User: The target is the co-chaperonin GroES from Chlamydia trachomatis serovar A: MSDQATTLKIKPLGDRILVKREEEASTARGGIILPDTAKKKQDRAEVLALGTGKKDDKGQQLPFEVQVGDIVLIDKYSGQELTVEGEEYVIVQMSEVIAVLQ

The starting binder is a nanobody: EVQLVESGGGVVQPGGSLRLSCAASGFTFDIDVMYWYRQAAGIERELIARILYSGRAYYVDSVKGRFTISRDNSENTMYLQMNSLRAEDTGLYYCAARQNDPYTYGITYYWGQGTLVTVSS

Folding the sequences together gives this model.
Amino acid sequence: MSDQATTLKIKPLGDRILVKREEEASTARGGIILPDTAKKKQDRAEVLALGTGKKDDKGQQLPFEVQVGDIVLIDKYSGQELTVEGEEYVIVQMSEVIAVLQ
Amino acid sequence: EVQLVESGGGVVQPGGSLRLSCAASGFTFDIDVMYWYRQAAGIERELIARILYSGRAYYVDSVKGRFTISRDNSENTMYLQMNSLRAEDTGLYYCAARQNDPYTYGITYYWGQGTLVTVSS
Repeated sequence: MSDQATTLKIKPLGDRILVKREEEASTARGGIILPDTAKKKQDRAEVLALGTGKKDDKGQQLPFEVQVGDIVLIDKYSGQELTVEGEEYVIVQMSEVIAVLQ
Repeated sequence: EVQLVESGGGVVQPGGSLRLSCAASGFTFDIDVMYWYRQAAGIERELIARILYSGRAYYVDSVKGRFTISRDNSENTMYLQMNSLRAEDTGLYYCAARQNDPYTYGITYYWGQGTLVTVSS
């Protein structure tokens, strides 16, 4: 595992955003490390990238309601999941974002 | 060459304070998010705080109210003010940075080498 740099090249389209769910591994410290298949999906995610944007019914560009780096709540089952180099990411629409944590 | 260099670690008594710094150099674009992680012996590296380019900060519950993250965008330097330190805060503290390349749309994470914080009586 390299500690210097890793690069991900994904550009969400439209009102989609790229997020990465927070991992549960730091909370499974009862002396037994659970297998990856036992880990639960988290409802919190970090915003990694914003998409290209979407227009409203009047043709106006809709601003994103989140910024890169925000922690958001998303539904466990929302979005398109993808795996890149062993890491899981999710692409969701802005409407699938429940809240921004502050 | 892109570099993140942590400093400010040391040995401190419980209840004491330390201020960590992370100097970033070699970046050609603004750094979108900067992070502090820590790693205690035998434990996975854990995120403890992050700060956006805008200055908005997020903390994990275990440090909220005791630690303050800040950044100086003109010097590409991030700080962590650690107050009311406890034995469980002992560990290697890592700086990390995330940068979105506006031309290639690449999202790159960079890591520092860490600075050691020891809280002991």

Where does it sit?

Expert: The nanobody's CDR3 and the framework residue after it pair, backbone to backbone, with the target's Gln4 to Leu8 stretch. CDR3 also reaches target Leu48, while CDR1 and CDR2 cover target Glu46 and Gln67 to Ile71. Numbering is sequential along each chain and follows no antibody scheme. All structures and binding effects here are computed rather than measured, and may be mistaken.

User: Should I prioritize a binder with arginine in place of Tyr58 and valine in place of Arg98?

Expert: No, predicted binding falls relative to the parent, meaning the best design so far. Binder Tyr58 packs against target Asp70 and Ile71 and hydrogen-bonds to Asp70 and the Leu101 backbone, while binder Arg98 forms a salt bridge with target Glu46. The variant cannot be placed reliably, so its contacts are unknown.

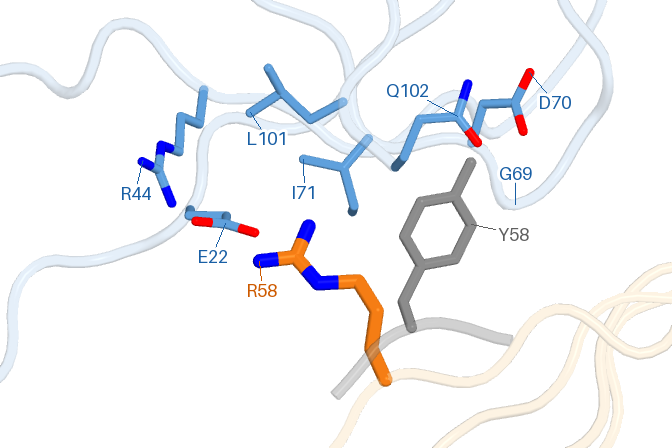
Arginine in place of Tyr58 near target Asp70, Ile71 and Leu101, with the old side chain gray, the new one orange and target residues blue. In every panel, a dashed line is a polar contact in that particular model; the text follows the consensus of the predictions, so the two can differ.

User: Does tyrosine in place of Arg98, with phenylalanine in place of Tyr109, improve binding?

Expert: No, it's predicted to be roughly neutral, so the parent stays. Binder Tyr98 gives up the bridge to target Glu46, but touches Leu48 and Val68 and hydrogen-bonds to the Leu48 backbone, possibly an even trade. Binder Phe109 keeps the backbone bond to target Thr6.

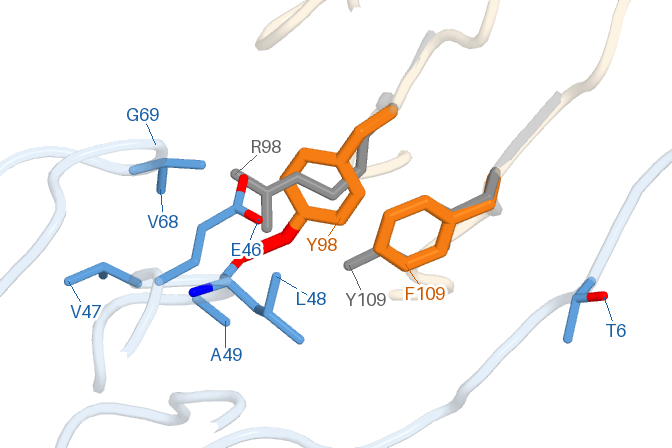
Tyrosine in place of Arg98 and phenylalanine in place of Tyr109, with target Thr6, Glu46 and Leu48.

User: Is arginine in place of Tyr58, with glutamine in place of Thr108, harmful or helpful to the complex?

Expert: Harmful, by prediction. The parent's Thr108 hydrogen-bonds to target Thr7, and no dependable structure shows what replaces that. Both trials with binder Arg58 lose ground, hinting that the aromatic ring matters, though neither isolates it.

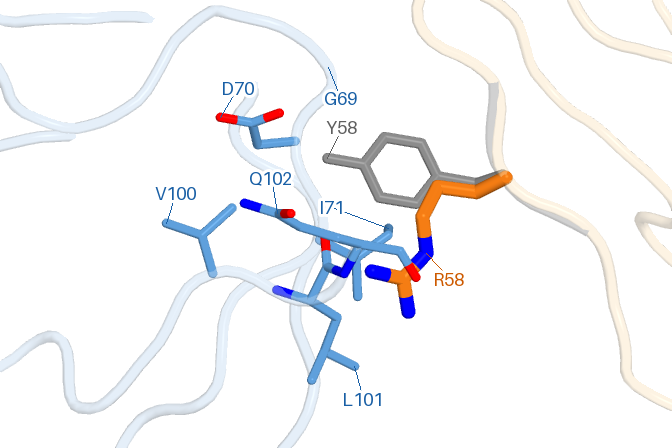
Arginine in place of Tyr58, overlaid on the parent's pose beside target Asp70 and Ile71.

User: Should I prioritize glutamate in place of Val33 with aspartate in place of Ser54?

Expert: No, expected binding falls. Binder Val33 grazes target Glu46, Val68 and Gly69, and binder Ser54 grazes target Gln67. The new arrangement is uncertain, but added negative charges may be unwelcome near target Glu46 and Asp70.

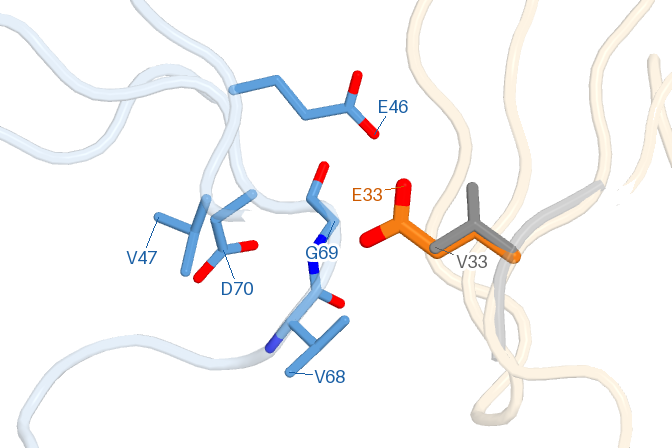
Glutamate in place of Val33, overlaid on the parent's pose near target Glu46, Val68 and Asp70.

User: Does valine in place of Tyr105, with glutamate in place of Ile107, improve binding?

Expert: No, it makes predicted binding worse. Binder Tyr105 hydrogen-bonds to target Lys11, and binder Ile107 rests against target Leu8 and Leu48. No trustworthy pose emerges, but putting a charge between leucines is plausibly costly.

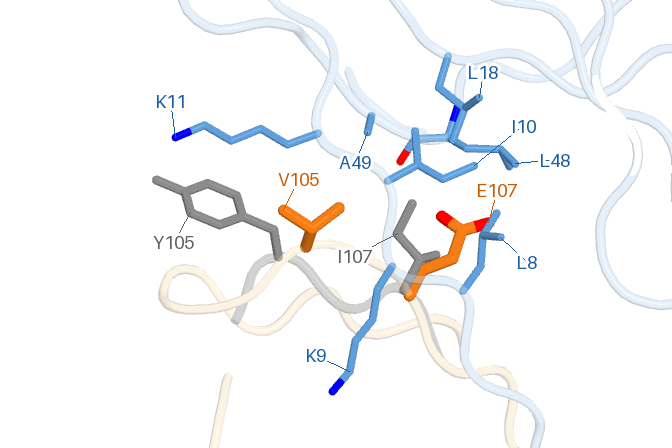
Valine in place of Tyr105 and glutamate in place of Ile107, overlaid on the parent's pose near target Leu8, Lys11 and Leu48.

User: Is leucine in place of Arg98, with glycine in place of Tyr105, harmful or helpful?

Expert: Helpful, with a large predicted gain, and this variant becomes the parent. Binder Leu98 still packs against target Leu48 but loses arginine's bonds to Glu46 and the Val47 backbone. Binder Gly105 gives up target Lys11 and only brushes Leu8 and Ile10.

Elsewhere, binder Ile107 shifts from target Leu48 to Ala49, binder Leu52 and Thr108 gain packing on target Asp70 and Thr7 respectively, and binder Arg50 loses its bridge to target Glu22. Leucine may suit the nonpolar surface and glycine may let CDR3 settle, but their contributions cannot be separated.

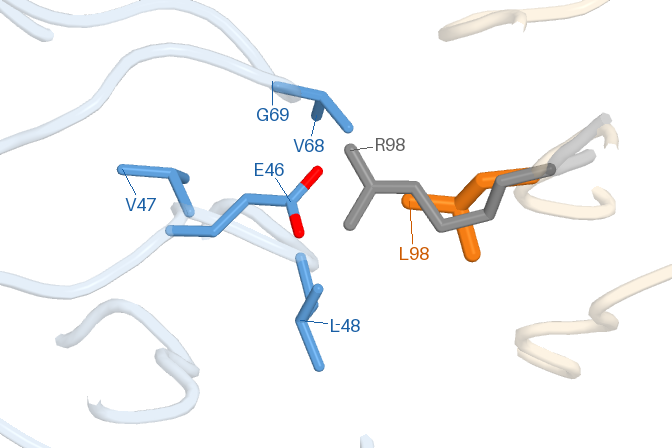
Leucine in place of Arg98, with target Glu46, Val47 and Leu48.

User: Should I prioritize valine in place of Leu98 with histidine in place of Ile107?

Expert: No, predicted binding falls sharply. In the parent, these positions cover target Leu48, Leu8 and Ala49. The variant's placement is unclear, but valine may fall short, and polar histidine may fit that patch poorly.

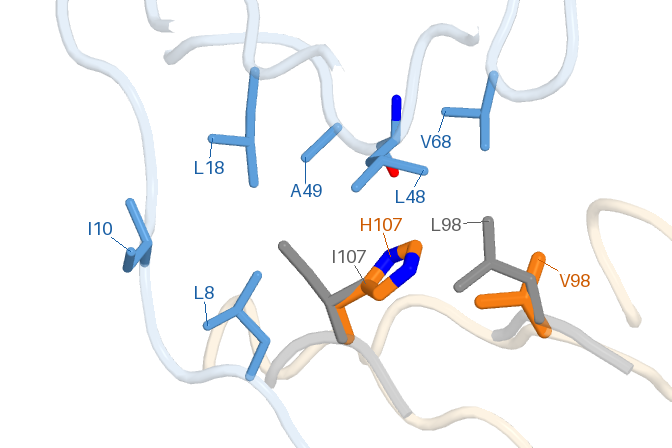
Valine in place of Leu98 and histidine in place of Ile107, with target Leu8, Leu48 and Ala49.

User: Does lysine in place of Arg50, with leucine in place of Tyr109, improve binding?

Expert: Yes, predicted binding improves, and both substitutions pass into the new parent. Binder Lys50 keeps the salt bridge to target Glu46 and the packing on Ile71, and adds a hydrogen bond to the Gly69 backbone. Binder Leu109 makes the same backbone bond to target Thr6 as tyrosine. The added bond could explain the gain, though either substitution may contribute.

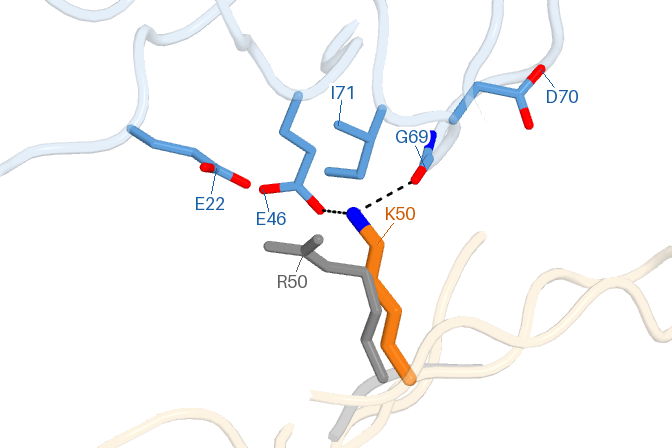
Lysine in place of Arg50, with target Glu46, Gly69 and Ile71.

User: Is serine in place of Ile107, with lysine in place of Leu109, harmful or helpful?

Expert: Very harmful, as modelled. The backbone bonds to target Leu8 and Thr6 survive, and serine adds a hydrogen bond to the target's Leu48 backbone. However, isoleucine's packing against target Leu8 and Ala49 disappears, suggesting that an extra polar bond cannot replace nonpolar bulk here. Lysine may add to the cost.

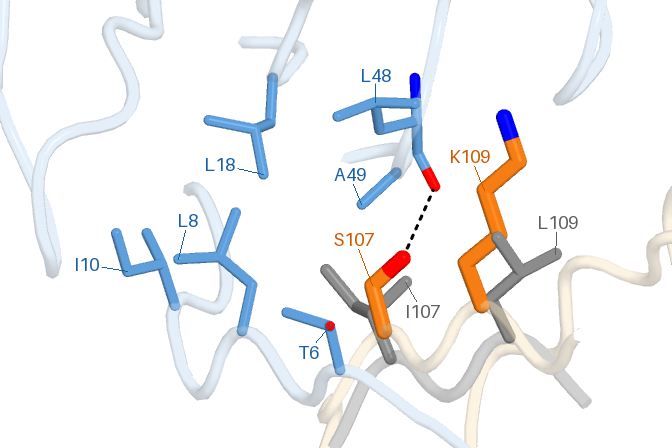
Serine in place of Ile107 and lysine in place of Leu109, with target Thr6, Leu8 and Ala49.

User: Should I prioritize serine in place of Val33 with asparagine in place of Thr108?

Expert: No, computed binding drops steeply. This parent's Val33 packs against target Val68 and Gly69, and its Thr108 hydrogen-bonds to target Thr7. Both substitutions remove beta-branched residues, which favor extended backbones, but without a reliable pose that explanation is tentative.

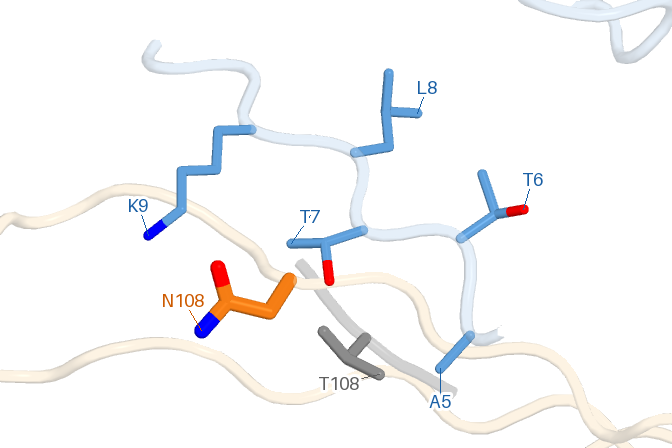
Asparagine in place of Thr108, with target Thr6, Thr7 and Leu8.

User: Does aspartate in place of Ser54, with arginine in place of Gly106, improve binding?

Expert: No, it makes predicted binding worse. Binder Arg106 packs against target Thr7, which glycine only skims, but binder Asp54 loses serine's hydrogen bond to target Gln67. Binder Leu52 also loses packing on target Val68 and Asp70, and binder Tyr58 its bond to Asp70. A loosened CDR2 may outweigh the new contact.

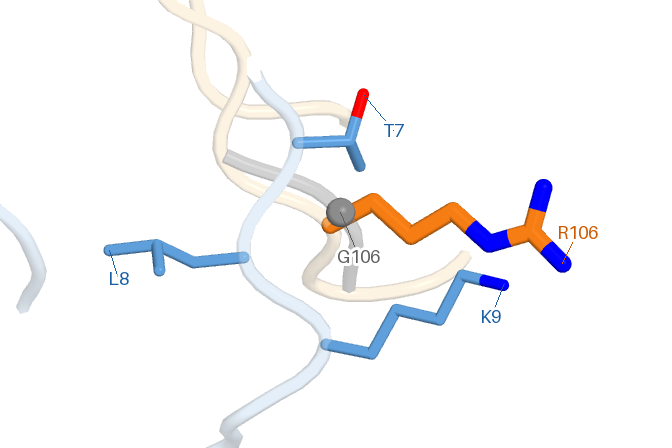
Arginine in place of Gly106, with target Thr7, Leu8 and Lys9.

User: Is arginine in place of Lys50, with methionine in place of Asn100, harmful or helpful?

Expert: Strongly harmful in the prediction. Binder Lys50 bonds to target Glu46 and Gly69, while binder Asn100 hydrogen-bonds to the target's Leu48 backbone and touches Ala49. The new contacts are unresolved, but methionine lacks asparagine's hydrogen-bonding amide, which may matter.

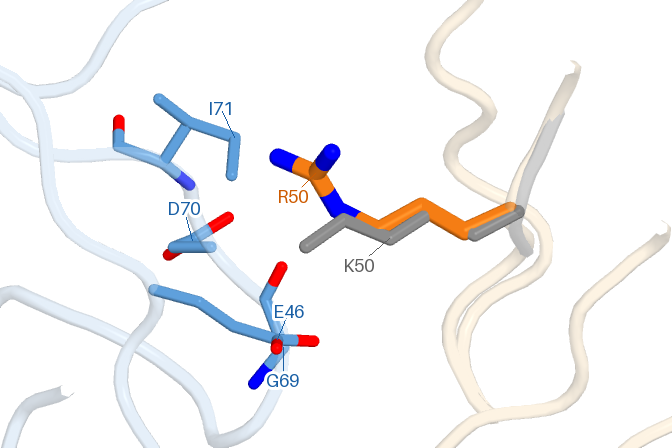
Arginine in place of Lys50, overlaid on the parent's pose near target Glu46, Gly69 and Ile71.

User: Should I prioritize arginine in place of Lys50 with valine in place of Leu52?

Expert: No, expected binding falls. Binder Arg50 bridges to target Glu22 instead of Glu46 and lacks the Gly69 bond. Binder Leu52 spans target Gln67 through Asp70, whereas the shorter valine reaches only Gly69. Binder Ile107 also loses its packing on target Leu8, so the cost may be spread across the interface.

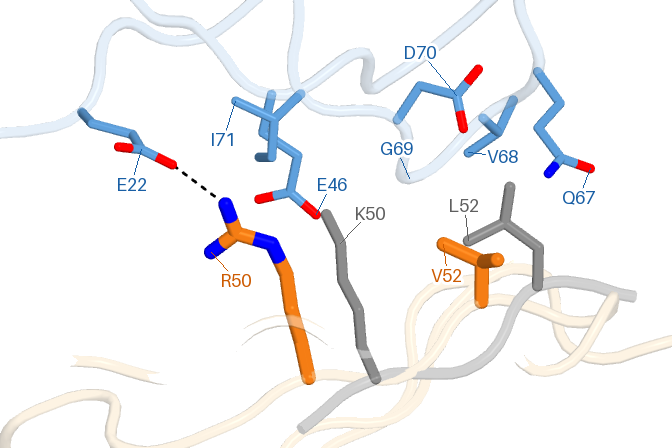
Arginine in place of Lys50 and valine in place of Leu52, with target Glu22, Glu46 and Gly69.

User: Does threonine in place of Val33, with tryptophan in place of Gly105, improve binding?

Expert: No, predicted binding is far worse, and the pose is uncertain. Threonine puts a hydroxyl where valine meets target Val68 and Gly69. Tryptophan adds bulk where glycine skims target Leu8 and Ile10, perhaps crowding the loop. Either could be responsible.

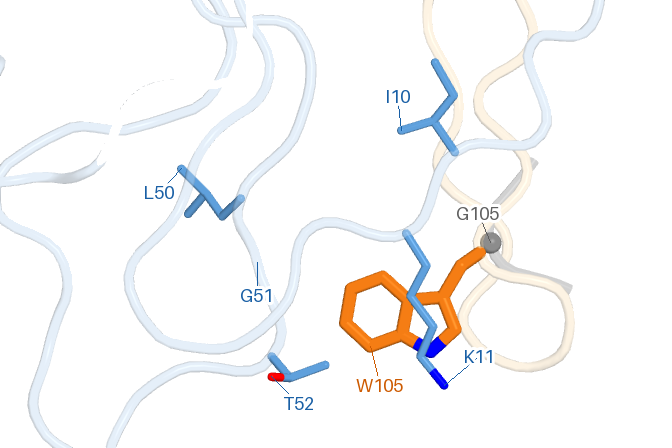
Tryptophan in place of Gly105, with target Ile10, Lys11 and Leu50.

User: Is tyrosine in place of Ser54, with methionine in place of Tyr58, harmful or helpful?

Expert: Harmful, as computed. Binder Tyr54 loses the hydrogen bond to target Gln67. Binder Met58 makes only glancing contact, giving up tyrosine's packing and its bonds to target Asp70 and the Ile71 and Leu101 backbones. Binder Leu52 and Ile107 lose some packing too. A flexible thioether seems a poor substitute for a ring bearing a hydroxyl.

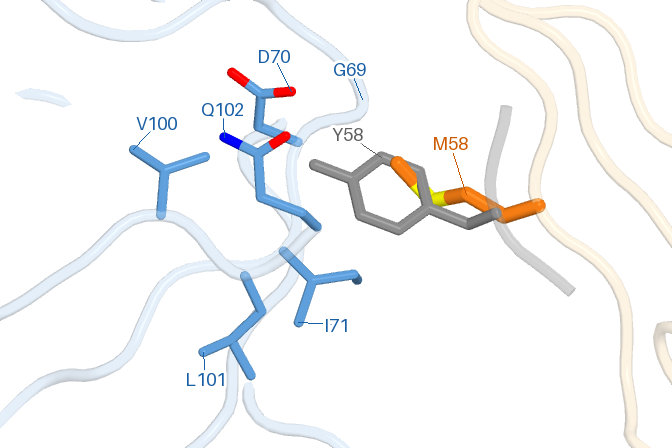
Methionine in place of Tyr58, with target Asp70, Ile71 and Leu101.

User: Should I prioritize arginine in place of Lys50 with tyrosine in place of Asn100?

Expert: No, predicted binding falls a long way. The parent's bonds to target Glu46, Gly69 and Leu48 are at stake, and no credible structure shows their fate. Other designs with binder Arg50 do keep a defined pose, which casts suspicion on replacing Asn100 without proving it responsible.

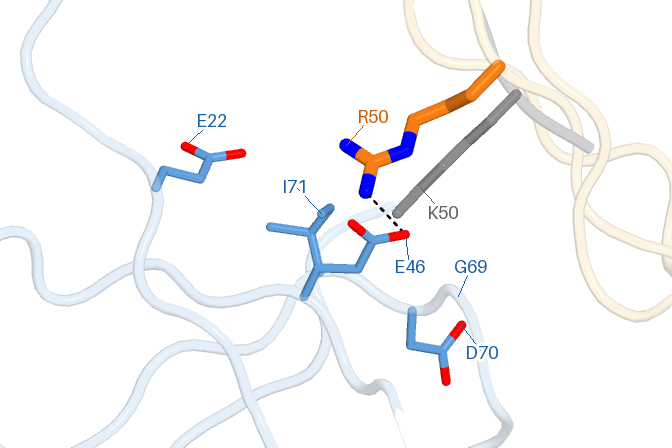
Arginine in place of Lys50, with target Glu22, Glu46 and Gly69.

User: Does arginine in place of Tyr35, with proline in place of Leu52, improve binding?

Expert: No, modelled binding is much worse. Binder Tyr35 packs against and hydrogen-bonds to target Glu46, and binder Leu52 lies along target Gln67 to Asp70. Arginine could in principle pair with the glutamate, but no reliable pose supports that, and proline may distort CDR2.

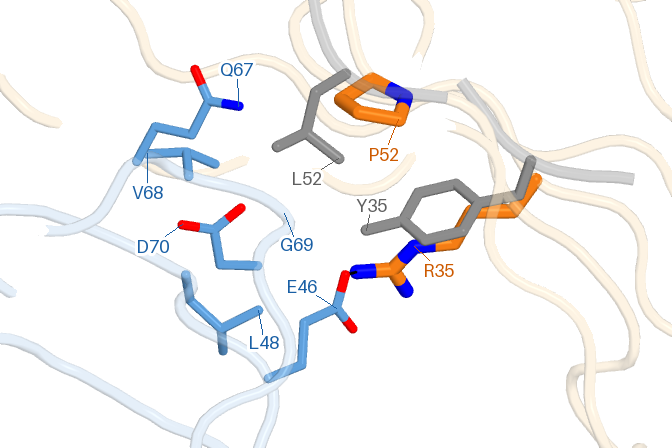
Arginine in place of Tyr35 and proline in place of Leu52, with target Glu46 and Gln67 to Asp70.

User: Is tyrosine in place of Leu52, with valine in place of Ile107, harmful or helpful?

Expert: Harmful, by a wide predicted margin. Tyrosine may be too large for leucine's seat along target Gln67 to Asp70, and valine too short to cover target Leu8 and Ala49. With the variant's position unresolved, contacts cannot settle which matters.

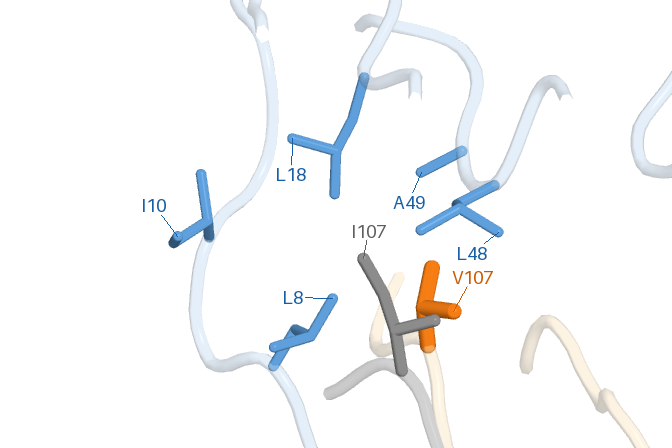
Valine in place of Ile107, with target Leu8, Leu48 and Ala49.

User: Which design ranks highest overall?

Expert: The one with lysine in place of Arg50, leucine in place of Arg98, glycine in place of Tyr105 and leucine in place of Tyr109. Its predicted binding is far better than the start's, with moderate confidence in the modelled interface.

Its sequence is: EVQLVESGGGVVQPGGSLRLSCAASGFTFDIDVMYWYRQAAGIERELIAKILYSGRAYYVDSVKGRFTISRDNSENTMYLQMNSLRAEDTGLYYCAALQNDPYTGGITLYWGQGTLVTVSS

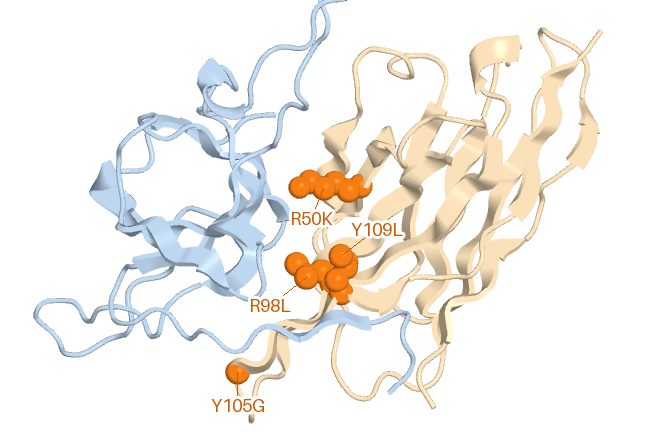
The whole final complex, with the target pale blue, the binder pale orange and side chains that differ from the start as orange spheres.

User: What does this target want from a binder?

Expert: The predictions favor backbone pairing with target Gln4, Thr6 and Leu8, supported by aliphatic side chains: binder Ile107 against target Leu8 and Ala49, and binder Leu98 against target Leu48. Nearby, they favor glycine at binder position 105, with Asn100 and Thr108 hydrogen-bonding to the target's Leu48 backbone and Thr7 respectively. Binder position 109 makes its contact through the backbone, so its side-chain preference is less clear.

Around target Glu46 and Asp70, they favor polar partners: binder Tyr35 and Lys50 for the first, Arg56 and Tyr58 for the second. Binder Val33 and Leu52 supply nonpolar packing around target Val68 and Gly69, and the small binder Ser54 bonds to target Gln67.

Because substitutions come in pairs, individual preferences remain inferences. Within that limit, the predictions argue against binders with polar residues at 33 or 107, aspartate at 54, a smaller or larger residue at 52, tryptophan at 105, or the loss of Tyr58 or Asn100.